Designing a minibinder against EspC

The target is the excreted virulence factor EspC (type VII ESX, diderm) from Amycolatopsis.

Target sequence, possibly a single domain: MIGFETDLQDLRDASGHLGAAADAAEQAHAGVRKLDVPTAPEGGGIFDIGAMMPVYNVFGRTLGMPAVSQAFEKHREQILDLIGQLQRSTRDTSHALLTVADMYAKAEADAQASLHRAAQG

Starting binder, 68 residues: MKEAKKILEEQLEKNEKIKEKVEETFKEYSGYALPPEEEDKPYKEIMEIFDDNIEELKKKIEKIEKSE

Folding the sequences together gives this model.
Amino acid sequence: MIGFETDLQDLRDASGHLGAAADAAEQAHAGVRKLDVPTAPEGGGIFDIGAMMPVYNVFGRTLGMPAVSQAFEKHREQILDLIGQLQRSTRDTSHALLTVADMYAKAEADAQASLHRAAQG
Amino acid sequence: MKEAKKILEEQLEKNEKIKEKVEETFKEYSGYALPPEEEDKPYKEIMEIFDDNIEELKKKIEKIEKSE
């Protein structure tokens, strides 16, 4: 059953690729955090420098206006939350593909055992 | 295997819904701030992951449907 074995291989390969994608999503999550930190509060010394001049984040906006700052923080948190959901969903999909592969492998093993037992009498 | 197809269809639906939400959120975000091209890289990488996930799930579901 060459097609059946290829289907199992494809499911397991896809699971591995999605596992790597979940790892990439985790790194993207960290990358978004880094963008926020280097451009705004700590690295730039916002309160040290901002006392004398407007502070700009990486998006060209001033951080001294409360409404703009609140909108930025809200969207950043939403994006980080969605990346977390991506990471978990991708990881769950990777596991689901392995589960399906295991179901196919078990069904094949059970069918072979039944045929072997019948043939042996 | 109908149960195997169901498992993958549920994951496909989840991925498609989360992708739509990510697109909507990033569209709002871009409206408030226009990032430099390098700042768009995390969004592009995330969308590629969603597109790859969805494509793989659709391929595997199609194979199951043809085997039934």

Nothing here has been tested in an assay: all structures and effects on binding are a model's predictions.

1. The changes are M1I at the binder's N-terminus and E39M in its second helix. The starting binder cannot be placed reliably on the target, so neither old residue has assignable contacts. Predicted affinity is about the same, and the starting binder remains the template, the best design so far, on which the next is built. The new hydrophobic side chains leave the binding mode unresolved.

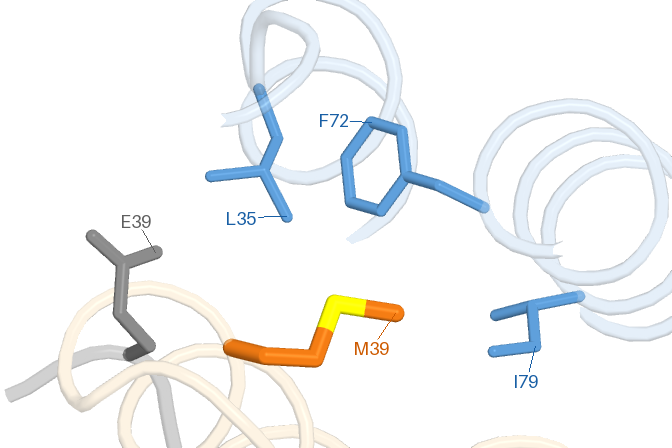
Binder change E39M with target L35, F72 and I79; close-ups show the old side chain in gray, the new one in orange and target residues in blue. Dashes in these pictures mark polar contacts in a single prediction; the description keeps to bonds found in a majority of the models.

2. K21R keeps a positive charge in helix 1, while K63N removes one from helix 2. Neither lysine has a known partner. The design scores level with the template and is set aside. It still lacks a dependable pose, so there are no contacts to interpret.

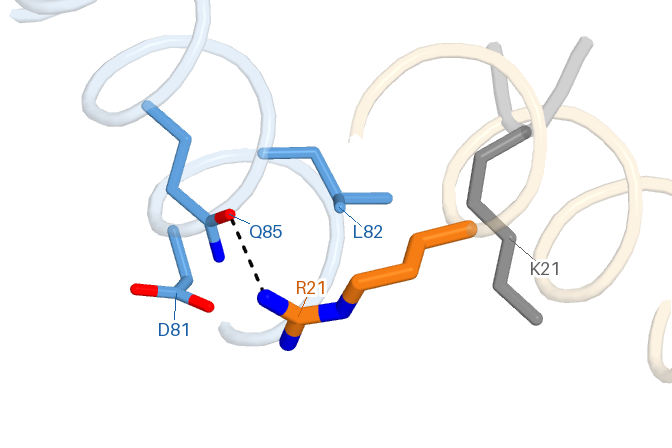
Binder change K21R with target D81, L82 and Q85.

3. S67G removes a small polar side chain, with no assignable contacts, from the end of helix 2. The change is predicted to be harmless but brings no gain, and the template stays. The binder's position remains uncertain.

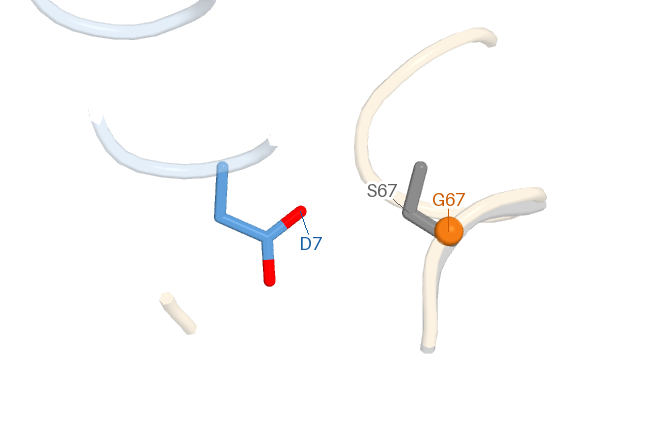
Binder change S67G with target D7.

4. Y29L replaces a helix 1 tyrosine, whose partners are likewise undefined, with a smaller aliphatic residue. The design is predicted to bind more tightly and becomes the template. The binder now has a defined pose, with L29 against target F72 and H75. This single change accounts for the gain, probably because leucine fits a patch on the target helix that accommodates the longer, hydroxyl-bearing ring poorly.

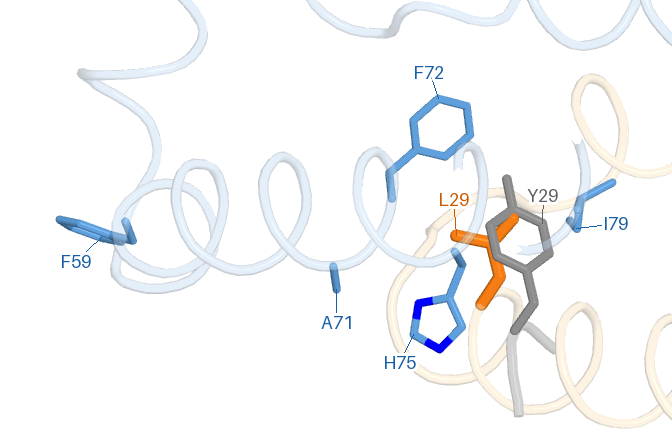
Binder change Y29L with target F59, A71, F72, H75 and I79.

5. N15Y in helix 1 comes with E39Q in helix 2. Binder N15 only grazes target L86 and T90, and E39 has no consistent partner. Predicted affinity is essentially unchanged, and neither change is kept. Y15 rests on target L86 and hydrogen-bonds to T90, while Q39 stays free. Binder L57 loses its contact with target L18, which may cancel what the tyrosine adds.

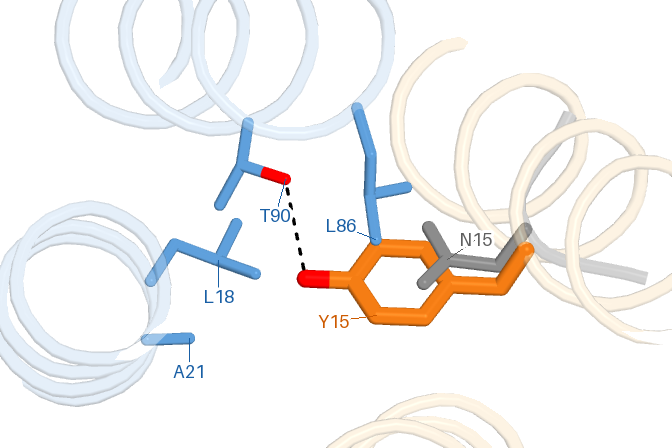
Binder change N15Y with target L18, A21, L86 and T90.

6. Q11R and Y32F both alter helix 1. Binder Q11 hydrogen-bonds to target S89, T90 and T93, and Y32 lies against target A71. The design scores about even with the template, which is retained. In a shifted pose, R11 lies along target D92, T93 and A96, and F32 meets A71 and H75. Binder A4, I7 and L8 reach target V100, but M1 lets go of D7, L11 and Y104. New packing seems to balance the lost hydrogen bonds and N-terminal contacts.

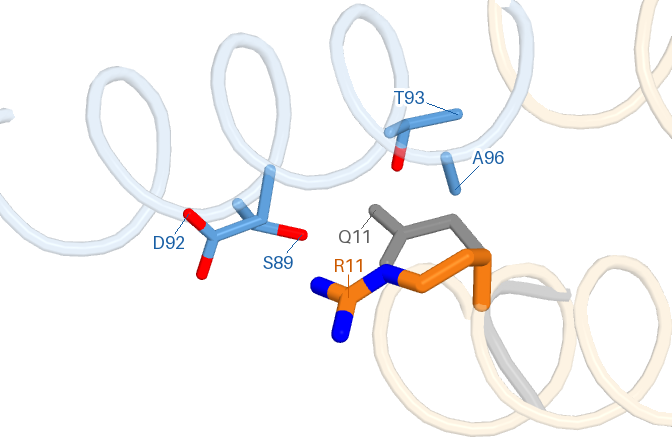
Binder change Q11R with target S89, D92, T93 and A96.

7. P35E alters the loop between the helices, and I64F the far end of helix 2. P35 has no lasting target contact, and I64 just brushes target L11. The pair is expected to enhance affinity, and both enter the template. F64 packs against target D10 and L11, E35 stays unengaged, and binder I7 picks up target A96. The larger ring plausibly fills space that isoleucine cannot reach, although a contribution from the loop is not excluded.

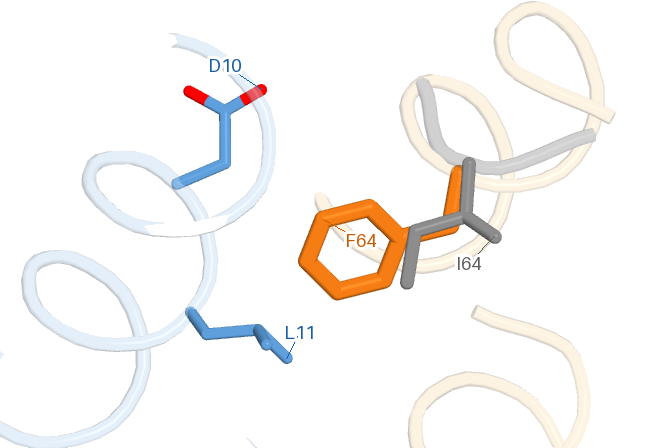
Binder change I64F with target D10 and L11.

8. M1I is paired with V22T in helix 1. Binder M1 touches target D7, L11 and Y104, with a backbone hydrogen bond to Y104, and V22 sits against target L82. Predicted affinity is lower, so the template stands. The binder no longer has a reliable placement. Branched isoleucine may fit less well than flexible methionine, or threonine's hydroxyl may be unwelcome beside a leucine; the two effects cannot be separated.

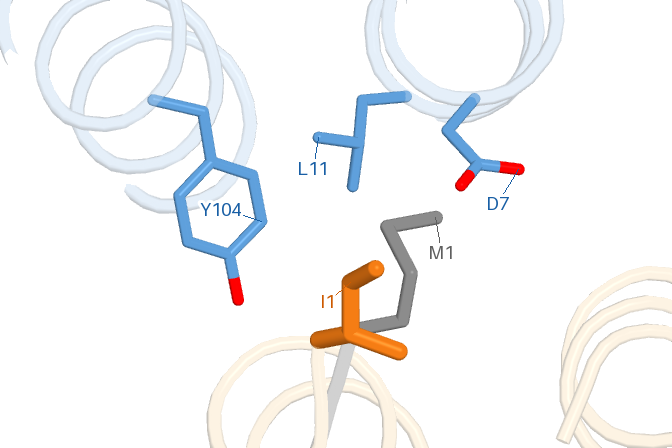
Binder change M1I with target D7, L11 and Y104.

9. Y32E puts an acid at the end of helix 1, where the tyrosine leans on target V68 and A71. The change is predicted to be harmless, with no advantage, and is not adopted. E32 only skims target V68, A71 and H75, and binder I7 loses target T93. The aromatic ring at position 32 apparently contributes little in this template.

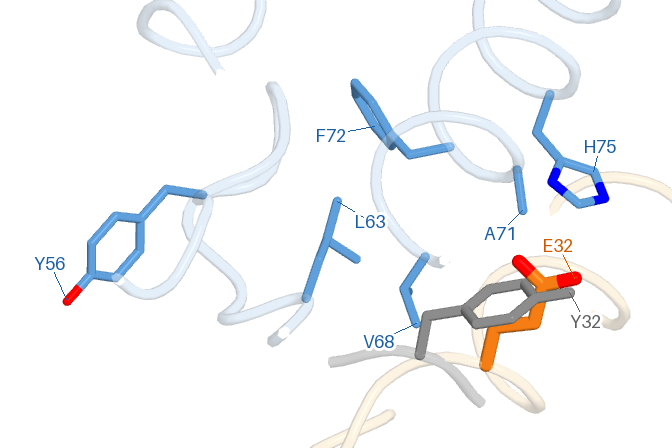
Binder change Y32E with target Y56, L63, V68, A71, F72 and H75.

10. P42A and K63E both fall in helix 2. P42 has no regular partner, while K63 forms a salt bridge with target D10. Predicted affinity holds steady, and the template is unchanged. E63 loses touch with the target, A42 lightly meets target L35, and binder I46 gains target V32. Either the salt bridge is worth little, as is common near solvent, or the added packing compensates.

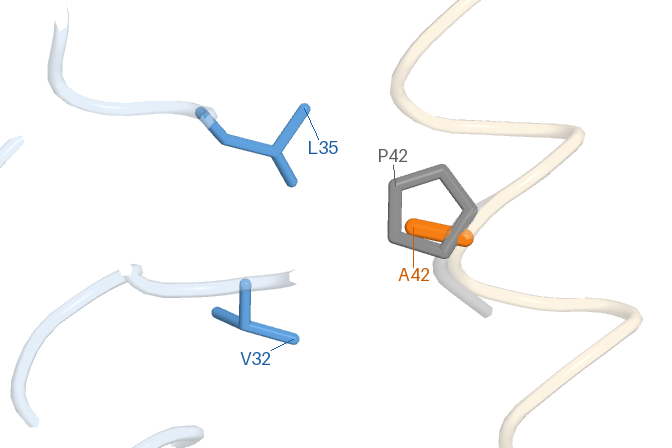
Binder change P42A with target V32 and L35.

11. M1A and K63N shorten side chains near opposite ends of the binder chain. M1 contacts target D7, L11 and Y104, and K63 pairs with target D10. The design is predicted to bind far more weakly and is dropped. No dependable pose remains. Since design 10 tolerates losing the salt bridge, the missing methionine packing is the likelier cause, though neither change is tested alone.

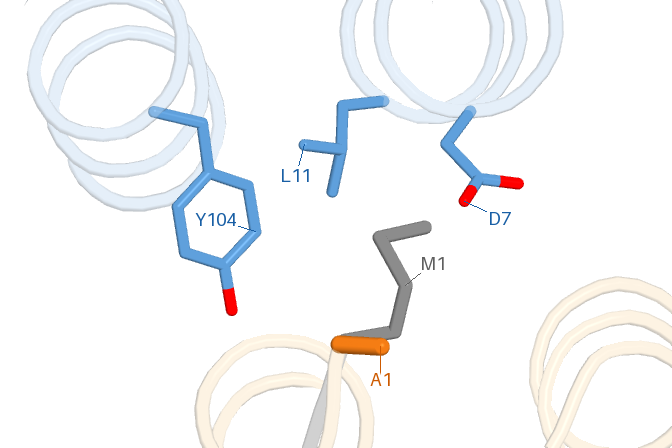
Binder change M1A with target D7, L11 and Y104.

12. E3Q removes a charge early in helix 1, and K60H puts a ring into helix 2. E3 has no stable contact, and K60 rests on target A14. The design scores above the template and replaces it. Q3 now packs against target V100, while H60 keeps the contact with A14. A neutral amide may sit beside valine more comfortably than a carboxylate does, but the gain belongs to the pair.

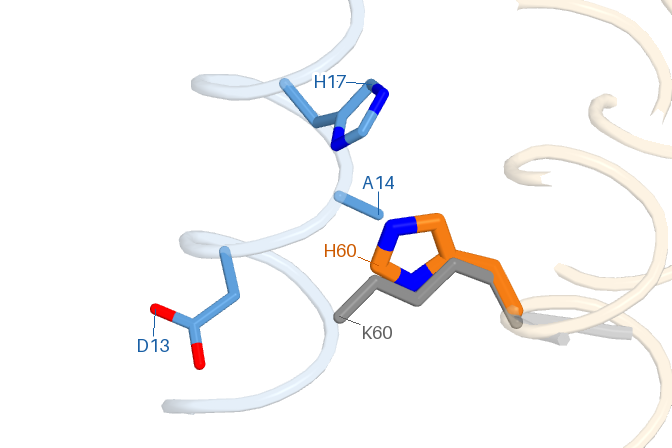
Binder change K60H with target D13, A14 and H17.

13. E45F and N53K alter the middle of helix 2. E45 has no persistent partner, and N53 makes glancing contact with target A21 and L86. The changes are expected to reduce affinity sharply and are not kept. The binder shifts, with F45 on target M52 and K53 on A21, while binder N15 gains target L86 and A33 gains F59. These added contacts do not explain the loss. One possibility is the cost of placing a long, charged lysine against a nonpolar surface.

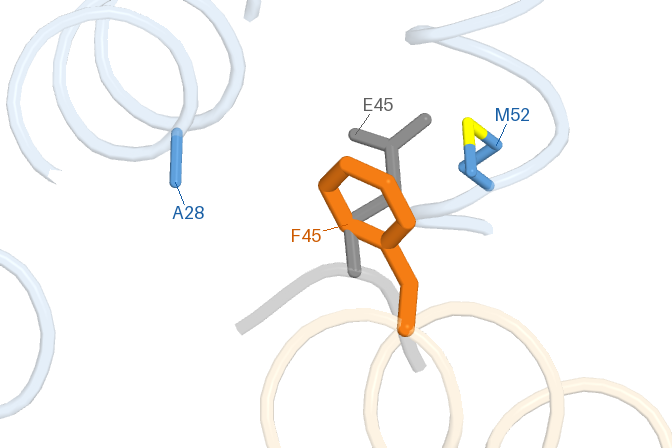
Binder change E45F with target A28 and M52.

14. M1G removes the N-terminal side chain that touches target D7, L11 and Y104. Q11H replaces the helix 1 amide that hydrogen-bonds to target S89, T90 and T93. Predicted affinity is much lower, and the template stays. G1 holds no contact, and H11 lies on target D92, T93 and A96, keeping only the hydrogen bond to T93. The pose moves: despite some new contacts, binder I7 loses target A96 and L97, and L57 loses L18. Lost methionine packing would agree with designs 8 and 11, but the thinner hydrogen-bond network may also matter.

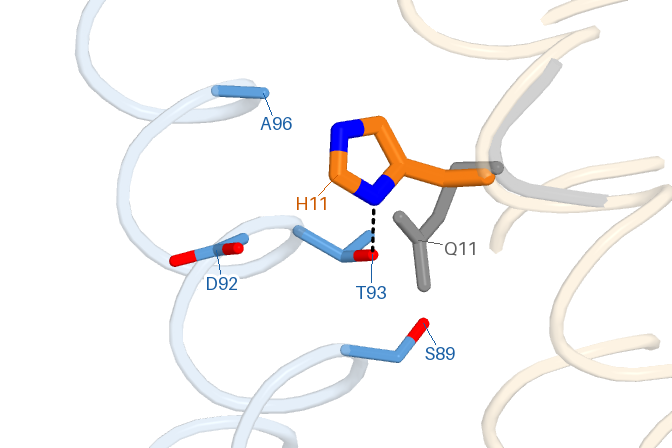
Binder change Q11H with target S89, D92, T93 and A96.

15. E39L and E45F replace two helix 2 glutamates, neither in consistent contact with the target. The pair is predicted to be helpful and joins the template. In a shifted pose, L39 meets target loop residues L35 and V37, and F45 covers target A28. Binder L34, I49 and F64 gain target P38, A24 and A14, respectively. Extending the nonpolar interface probably explains the gain, though neither change is isolated. The presence of F45 here also suggests that design 13 suffers from K53, or from that particular combination.

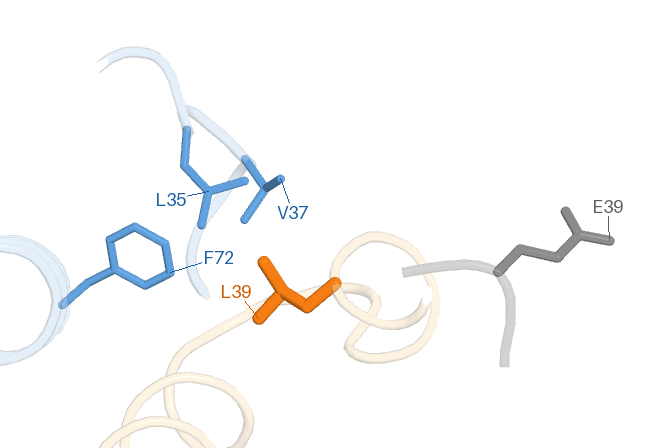
Binder change E39L with target L35, V37 and F72.

16. I46F and F50Y enlarge two hydrophobic residues in helix 2. I46 sits against target V32 and I83, and F50 against L86. The design scores below the template and is set aside. F46 contacts target L82, I83 and L86 but not V32, and Y50 adds a hydrogen bond to the backbone of L86. As the pose shifts, binder I7, Q11 and I18 lose packing with target T93, S89 and Q85, respectively. The extra bulk may push helix 1 out of place.

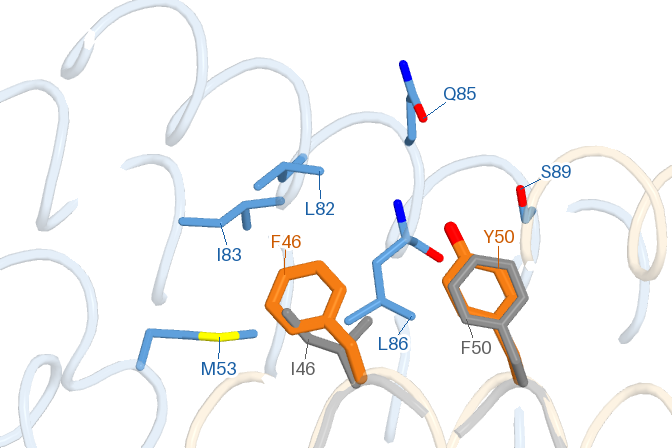
Binder changes I46F and F50Y with target M53, L82, I83, Q85, L86 and S89.

The best overall is design 15, which carries E3Q, Y29L, P35E, E39L, E45F, K60H and I64F. Its interface is modelled with confidence, and its predicted affinity is far higher than that of the starting binder.

Final sequence: MKQAKKILEEQLEKNEKIKEKVEETFKELSGYALEPEELDKPYKFIMEIFDDNIEELKKHIEKFEKSE

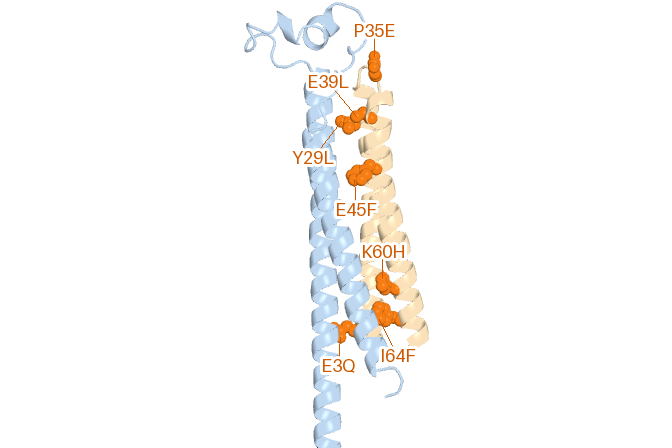
The final complex, with the target in pale blue, the binder in pale orange and side chains that differ from the start as orange spheres.

The predictions favor two helices that lay a long, mostly nonpolar face against EspC. On binder helix 1, the clearest preference is leucine at 29, against target F72, H75, R76 and I79. Binder I18 and V22 cover target L82, I7 and L8 cover L97, and a neutral Q3 meets V100. On helix 2, the favored design places L39 against target L35 and V37, F45 over A28, I46 against V32 and I83, F50 on L86, L57 on L18, and F64 by D10, L11 and A14. Several of these arrive in pairs or are never varied, so their individual worth is uncertain.

Polar side chains meet the polar patches: binder Q11 hydrogen-bonds to target S89, T90 and T93, E28 to H75, and H60 to H17. Binder Y32 and the salt bridge from K63 to target D10 appear more dispensable. The predictions argue for keeping methionine at binder position 1, against target D7 and L11. They also suggest avoiding threonine at 22, histidine at 11, lysine at 53 and added bulk at 46 and 50, although each of these cautions rests on a design with two changes.